A binder for this site on a lipocalin-like protein from Algoriphagus faces a mixed chemical problem. Aromatic side chains offer greasy surface to bury, but they lie among charged groups and exposed backbone, which give up their water at a cost unless polar partners replace it. The binder here is a nanobody of 118 residues. All structures and binding effects come from evaluating computer-generated interfaces, and none is measured.

Target sequence: MRFIGIMILVLFVLSSCDREDDLPFELTAEGLVGTWEQYQYRGSTGIEKFETEYESTGKTITFFSDGEWESVDFFECDEGEYSVTDQILTMIFQCDDPVKTQLFRLKREKDQLIISPSCFEGCFYVFKKI

Starting nanobody: QVQLQESGGGLVQPGGSLRLSCIASGRTFLIQDMGWFRQVPGKERTFVSGISAAIRLTYYVNSVKGRFTISRDRAKNTVYLQMNSLKPEDTAVYYCAAIVGPGFGTYWGQGTQVTVSS

Modelled complex:
């Protein structure tokens, strides 16, 4: 009887180790907070695919907790406001008059954030948090 | 609603150059991507080149890479296709296209004829 109780307690503890919070980040405004560096592009022209070899690019996007963003060498406009709803990233670009609105699909592959603009043949930018 | 108008097509000899322009009007602040397609009579419309509205990204079908250059004037909502070293197989109607959010619909211009002939 005492050994059965201990075994049940041990199995319960082991089962508690399987949680979704082992994910490195969530695809929400809160989960995106931080600085992300691009080091892969995956694209297609409909007839063929490109794959770019993994490398550090120096191109970054920073998402702030106050709903602002900044970038280095990734966008033509380097600052604005963002939000995330249903894994769609909405970015408002504040360099222009009038401001422009861009929409991106978000995906996660392990510790990698994939940002996908709308392209005729598919475009995927792969980021890691730094 | 977005309207697209192409210009700059014409007749050129092999090895010549043309520059196509596409001006977008209407709800242009929702344009996500712009590009060029081409169509030979009796065949499907095929992709040529695209340019992102926000990202420093241009992309091309292999058959035009190194000969064609897509660019834009962000302030004028205008996209250009510089077509160099033109070949007879480049003969087609060229269509400007735009992807417009949030519905992600594709909008088309009326087309401009490019003819490469001796």

Numbering is sequential along each chain and follows no antibody scheme. Substituted residues always belong to the binder, and the partners they contact belong to the target. Each variant is built on the running best and compared with it.

The first variant is Y59F+F104L. In CDR2, Tyr59 lies against Cys119 and Cys123 and hydrogen-bonds to the Phe120 backbone, while the binder's Phe104, in CDR3, covers Leu103 and Ser118. The variant is predicted to lower affinity, so the starting design stays. Phe59 meets Tyr41 and Cys123 but lacks the hydroxyl for that bond, and Leu104 finds no steady partner. Either loss could be responsible.

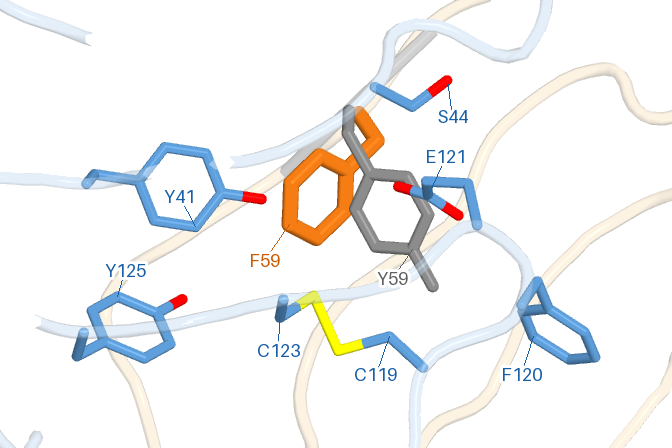
Y59F beside target Tyr41, Cys119, Phe120 and Cys123, with the old side chain gray, the new one orange and target residues blue. The close-ups each come from a single predicted structure, whose polar contacts are dashed; some don't hold up in repeat predictions, and the text doesn't count them.

F29S alters a CDR1 residue that pairs with Thr101, backbone to backbone. Predicted affinity goes up, and this variant becomes the running best. Ser29 keeps the same bond, so the contacts do not explain the gain. Possibly a small polar group suits a position where the ring had no steady partner.

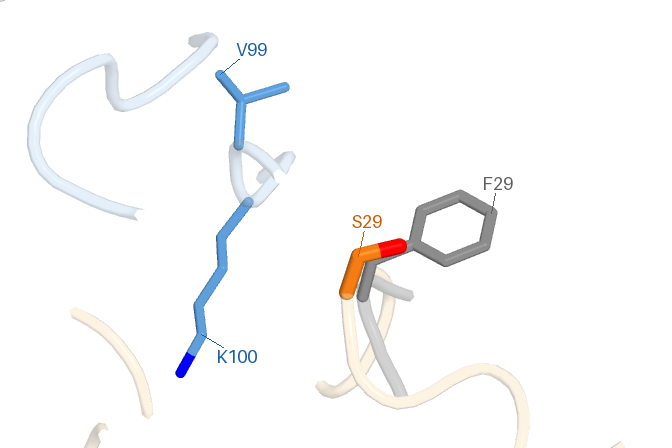
F29S near target Val99 and Lys100.

Nearby, I31H replaces a residue whose backbone hydrogen-bonds to Gln102. What it produces in the model is weaker binding. His31 bonds to Asp96 and the Thr101 backbone and touches Phe93, Lys100 and Gln102, but the binder's Gln32 loses its bonds to the backbone of Thr101 and Leu103. The new contacts apparently fail to repay that disruption along the target's strand.

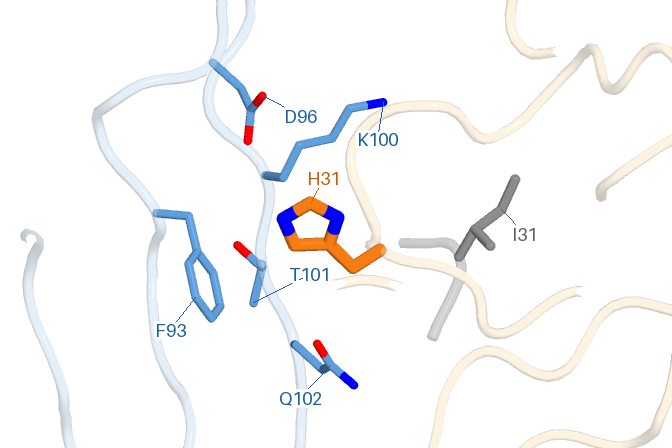
I31H with target Phe93, Asp96, Lys100, Thr101 and Gln102.

A53Q+A54I+I99L spans CDR2 and CDR3. Ala53 grazes Gln102, Ala54 pairs with the Glu76 backbone and touches Phe93 and Gln102, and Ile99 lies along Ser118, Cys119 and Phe120. Computed affinity is diminished relative to the running best. Gln53 makes little contact, Ile54 adds Phe75 and Leu99 keeps the same partners, yet the binder's residues 29, 31 and 32 each lose a hydrogen bond. Added bulk in CDR2 may displace CDR1.

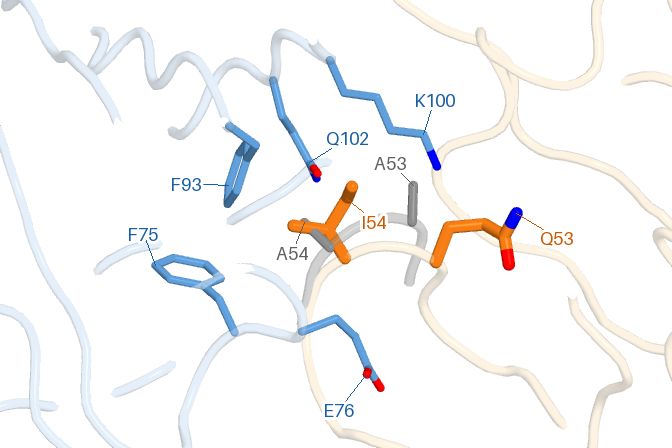
A54I and A53Q among target Phe75, Glu76, Phe93 and Gln102.

I55V removes one carbon from a CDR2 side chain nestled among the target's Phe74, Phe75, Phe104, Pro117 and Tyr125. Introducing it increases predicted affinity, and it is carried forward. Val55 still reaches Phe74, Phe75 and Tyr125. Since it does better with fewer partners, the pocket probably fits the smaller group more comfortably.

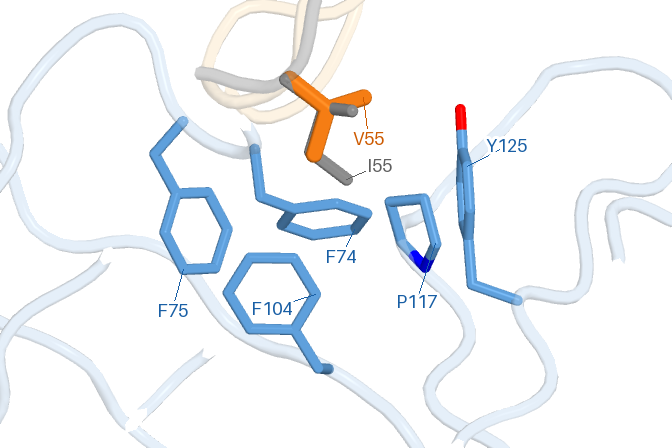
I55V amid target Phe74, Phe75, Phe104, Pro117 and Tyr125.

G35M puts a side chain on a CDR1 glycine that just brushes Phe120. Modelled affinity worsens sharply, and the complex cannot be placed reliably. Methionine plausibly takes space that the target's ring needs.

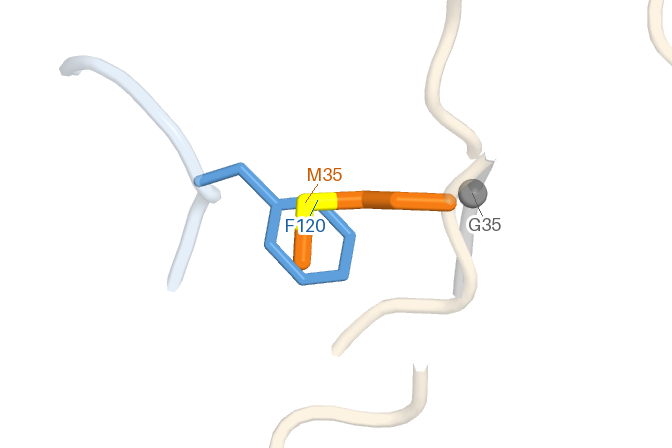
G35M laid onto the earlier design's pose, beside target Phe120.

A97M lengthens a CDR3 side chain that rests against the same Phe120. It is predicted to lower affinity greatly, again with no dependable binding arrangement. This suggests that small residues at 35 and 97 leave a cavity for the ring.

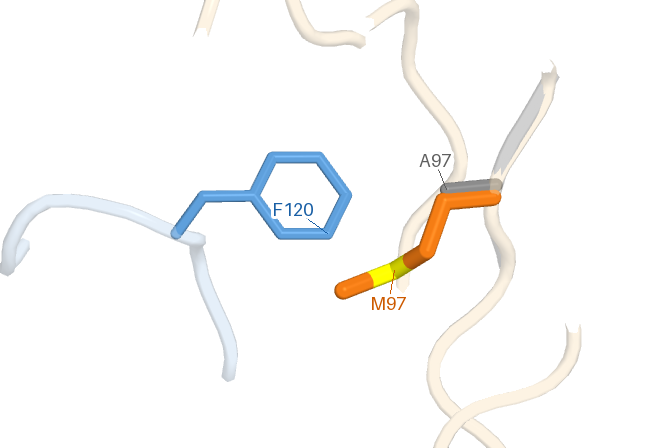
A97M beside target Phe120.

M34L changes a CDR1 residue with only marginal contact to Phe120. Predicted affinity goes down. Leu34 is equally marginal, but the binder's Leu30 leaves Thr101 and its Asp33 leaves Ser118. The effect is probably indirect, through the shape of the loop.

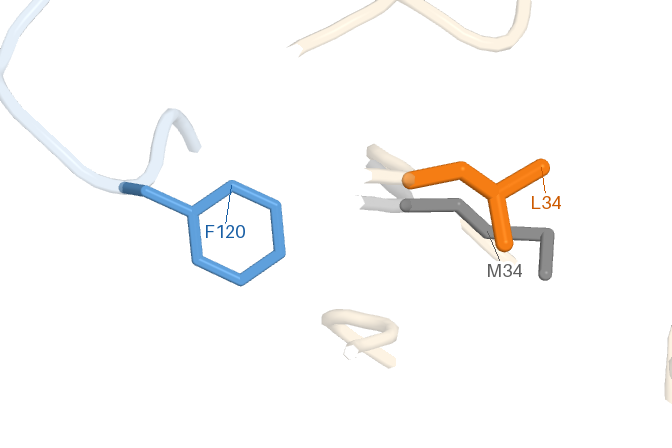
M34L near target Phe120.

S29R+I31V changes the residues whose backbones bond to Thr101 and Gln102, respectively. The modelled result is much weaker binding. Val31 keeps its bond, but Arg29 only skims Val99, Lys100 and Thr101, and the binder's Gln32 also loses its bond to Thr101. A positive charge near Lys100 may contribute, though the substitutions cannot be separated.

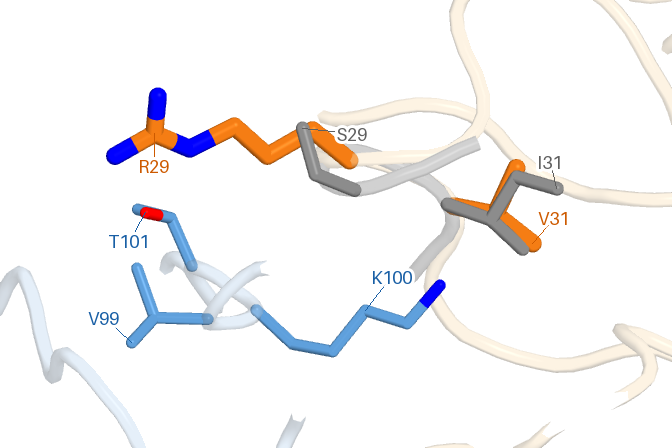
S29R and I31V by target Val99, Lys100 and Thr101.

In L30S+I99F, the outgoing Leu30 rests on Thr101 and Ile99 lines the Ser118 to Phe120 loop. Computed affinity falls far below the running best, and no credible complex emerges. Lost nonpolar contact at 30 or crowding by a ring at 99 could account for it.

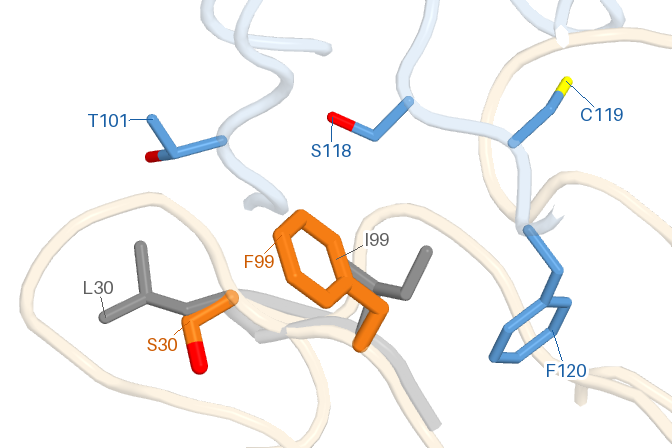
I99F and L30S laid onto the earlier design's pose, with target Thr101, Ser118, Cys119 and Phe120.

S29Y+D33L+R56H replaces three polar residues. Ser29 pairs with Thr101, Asp33 touches Ser118 and bonds to the Phe120 backbone, and Arg56 touches Glu76 and bonds to the Phe75 backbone. Introducing these substitutions greatly decreases predicted affinity and leaves the binding arrangement uncertain. Leucine cannot make a side-chain hydrogen bond and histidine is mostly uncharged, but no single cause is established.

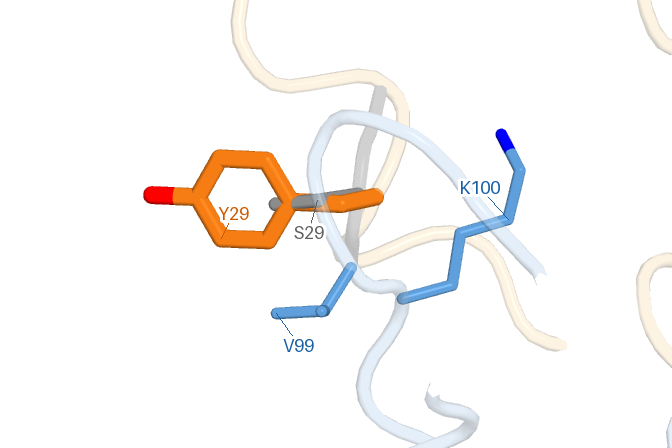
S29Y laid onto the earlier design's pose, near target Val99 and Lys100.

S52N+A53S+R56K lies wholly in CDR2, where Ser52 has no steady partner, Ala53 grazes Gln102 and Arg56 engages Phe75 and Glu76. Modelled affinity improves, and all three substitutions are kept. Asn52 bonds to the Ser118 backbone, Ser53 stays peripheral, and Lys56 forms a salt bridge with Asp73 while lying along Phe75 and Glu76. The new polar links are plausible sources of a gain that belongs to the set.

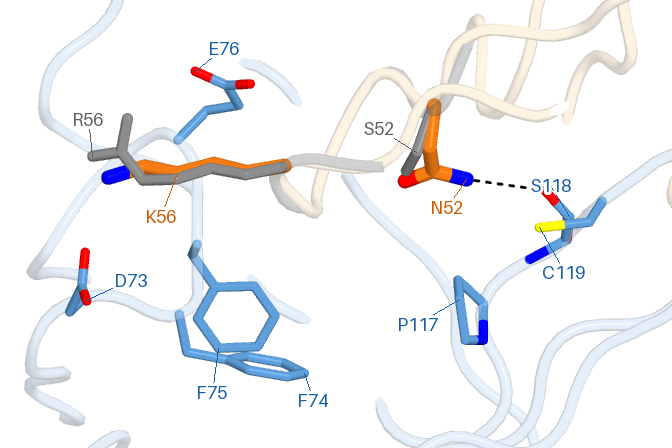
R56K and S52N with target Asp73, Phe75, Glu76 and Ser118.

S53V+V55I changes a serine at the fringe of Glu76, Phe93 and Gln102, along with the valine in the aromatic pocket. The variant is predicted to be strongly affinity-lowering. Val53 remains peripheral and Ile55 gains no partner, while the binder's Asn52 loses its bond to Ser118. Extra bulk may shift the loop, consistent with the earlier preference for valine at 55.

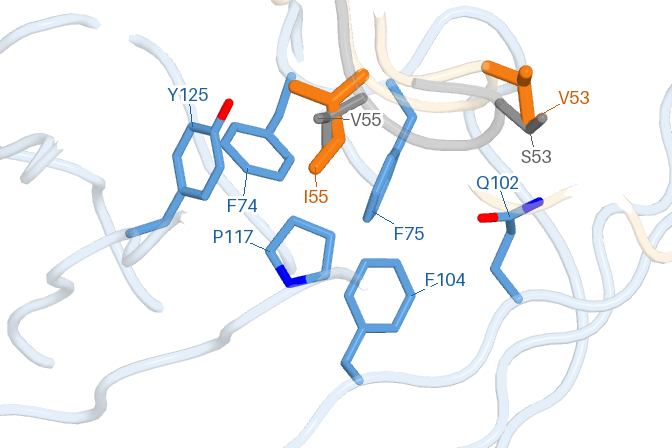
V55I and S53V with target Phe74, Phe75, Gln102, Pro117 and Tyr125.

S53N+A54G changes the same serine and the alanine that pairs with Glu76 and touches the target's Phe93, Gln102 and Phe104. Predicted affinity rises, giving a new running best. Asn53 makes only slight contact, while Gly54 keeps the Glu76 bond and adds a backbone bond to Gln102. The binder's Val55 now reaches the target's Phe104, and its Lys56 pairs with the Phe74 backbone. Losing the methyl group may let CDR2 settle closer, although Asn53 could also contribute.

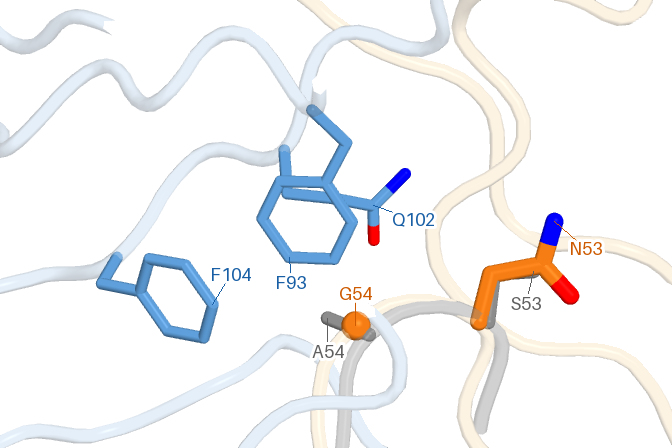
A54G and S53N beside target Phe93, Gln102 and Phe104.

S29E+L57K introduces charges where Ser29 pairs with Thr101 and CDR2's Leu57 lies against Tyr41 and Cys123. It yields weaker binding in the model. Glu29 keeps the backbone bond, and Lys57 trades Cys123 for Tyr125 and a salt bridge to the target's Glu55. The binder's Asn52 bond and Leu30 contact disappear, and the new ion pair seems insufficient compensation.

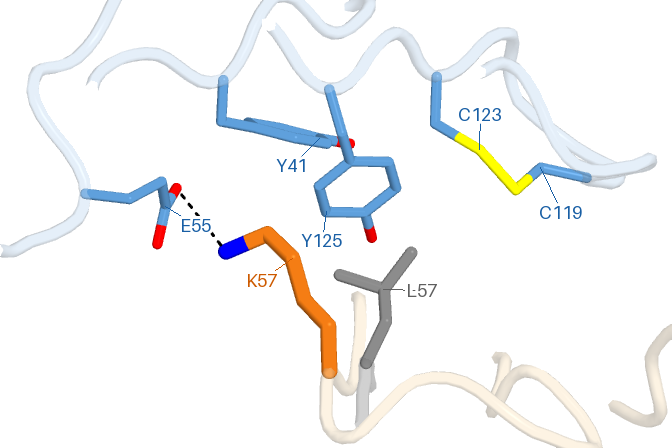
L57K with target Tyr41, Glu55, Cys123 and Tyr125.

G54A+V55I+K56G alters the stretch in which Gly54 bonds to Glu76 and Gln102, Val55 fills the pocket and Lys56 bridges to Asp73. Computed affinity is greatly diminished. Ala54 gains nonpolar contacts but loses the Glu76 bond, Ile55 misses the target's Phe104, and Gly56 gives up both the salt bridge and the Phe74 bond. These losses probably compound.

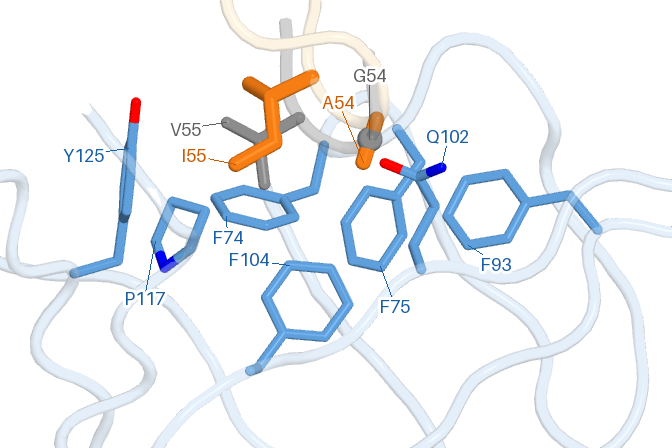
V55I and G54A among target Phe74, Phe75, Phe93, Gln102 and Phe104.

V55F+K56R enlarges both the pocket valine and the lysine paired with Asp73. Introducing it markedly decreases predicted affinity. Phe55 reaches no new partner, Arg56 exchanges the Asp73 bridge and Phe74 bond for a bond to the Phe75 backbone, and the binder's Asn52 releases Ser118. An overfilled pocket and the lost ion pair are both reasonable explanations.

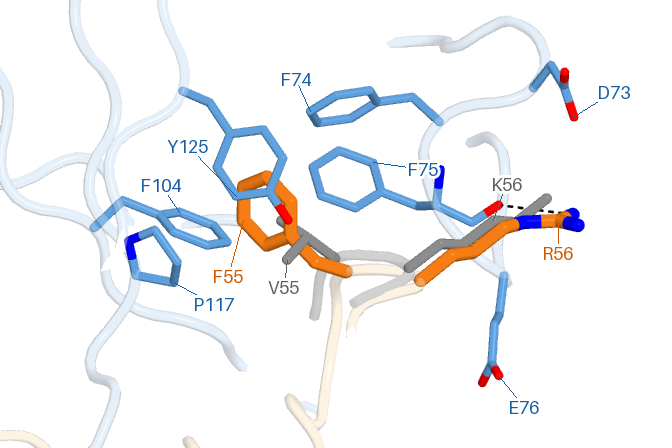
V55F and K56R with target Asp73, Phe74, Phe75, Phe104 and Tyr125.

The best design overall carries F29S+S52N+A53N+A54G+I55V+R56K. It is predicted to bind far better than the starting nanobody, and its interface is modelled with confidence.

Final nanobody: QVQLQESGGGLVQPGGSLRLSCIASGRTSLIQDMGWFRQVPGKERTFVSGINNGVKLTYYVNSVKGRFTISRDRAKNTVYLQMNSLKPEDTAVYYCAAIVGPGFGTYWGQGTQVTVSS

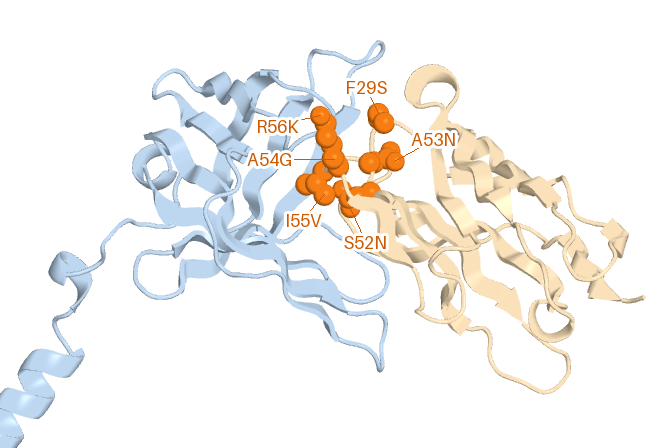
The whole final complex, with the target pale blue, the binder pale orange and side chains that differ from the start as orange spheres.

The predictions favor close fit and satisfied backbone groups over added bulk. Along the target's Thr101 to Leu103 strand, they favor a CDR1 with serine at 29 and its Leu30, Ile31, Gln32 and Met34 retained. The target's Phe120 appears to need the room left by the binder's Gly35 and Ala97, with the binder's Asp33, Phe37, Phe47, Tyr59 and Ile99 around it.

In CDR2, the models favor a compact valine at 55 for the aromatic pocket. With less certainty, because these were only varied in combination, they also favor asparagine at 52 for the Ser118 backbone, asparagine and glycine at 53 and 54, lysine at 56 for Asp73, and leucine at 57 against Tyr41. The framework's Arg72 and Arg74, never varied, pair with the target's Glu76 and Asp96. The changes to avoid, on these predictions, are larger side chains at 35, 55 and 97, and new contacts gained at the expense of existing hydrogen bonds to the target's backbone.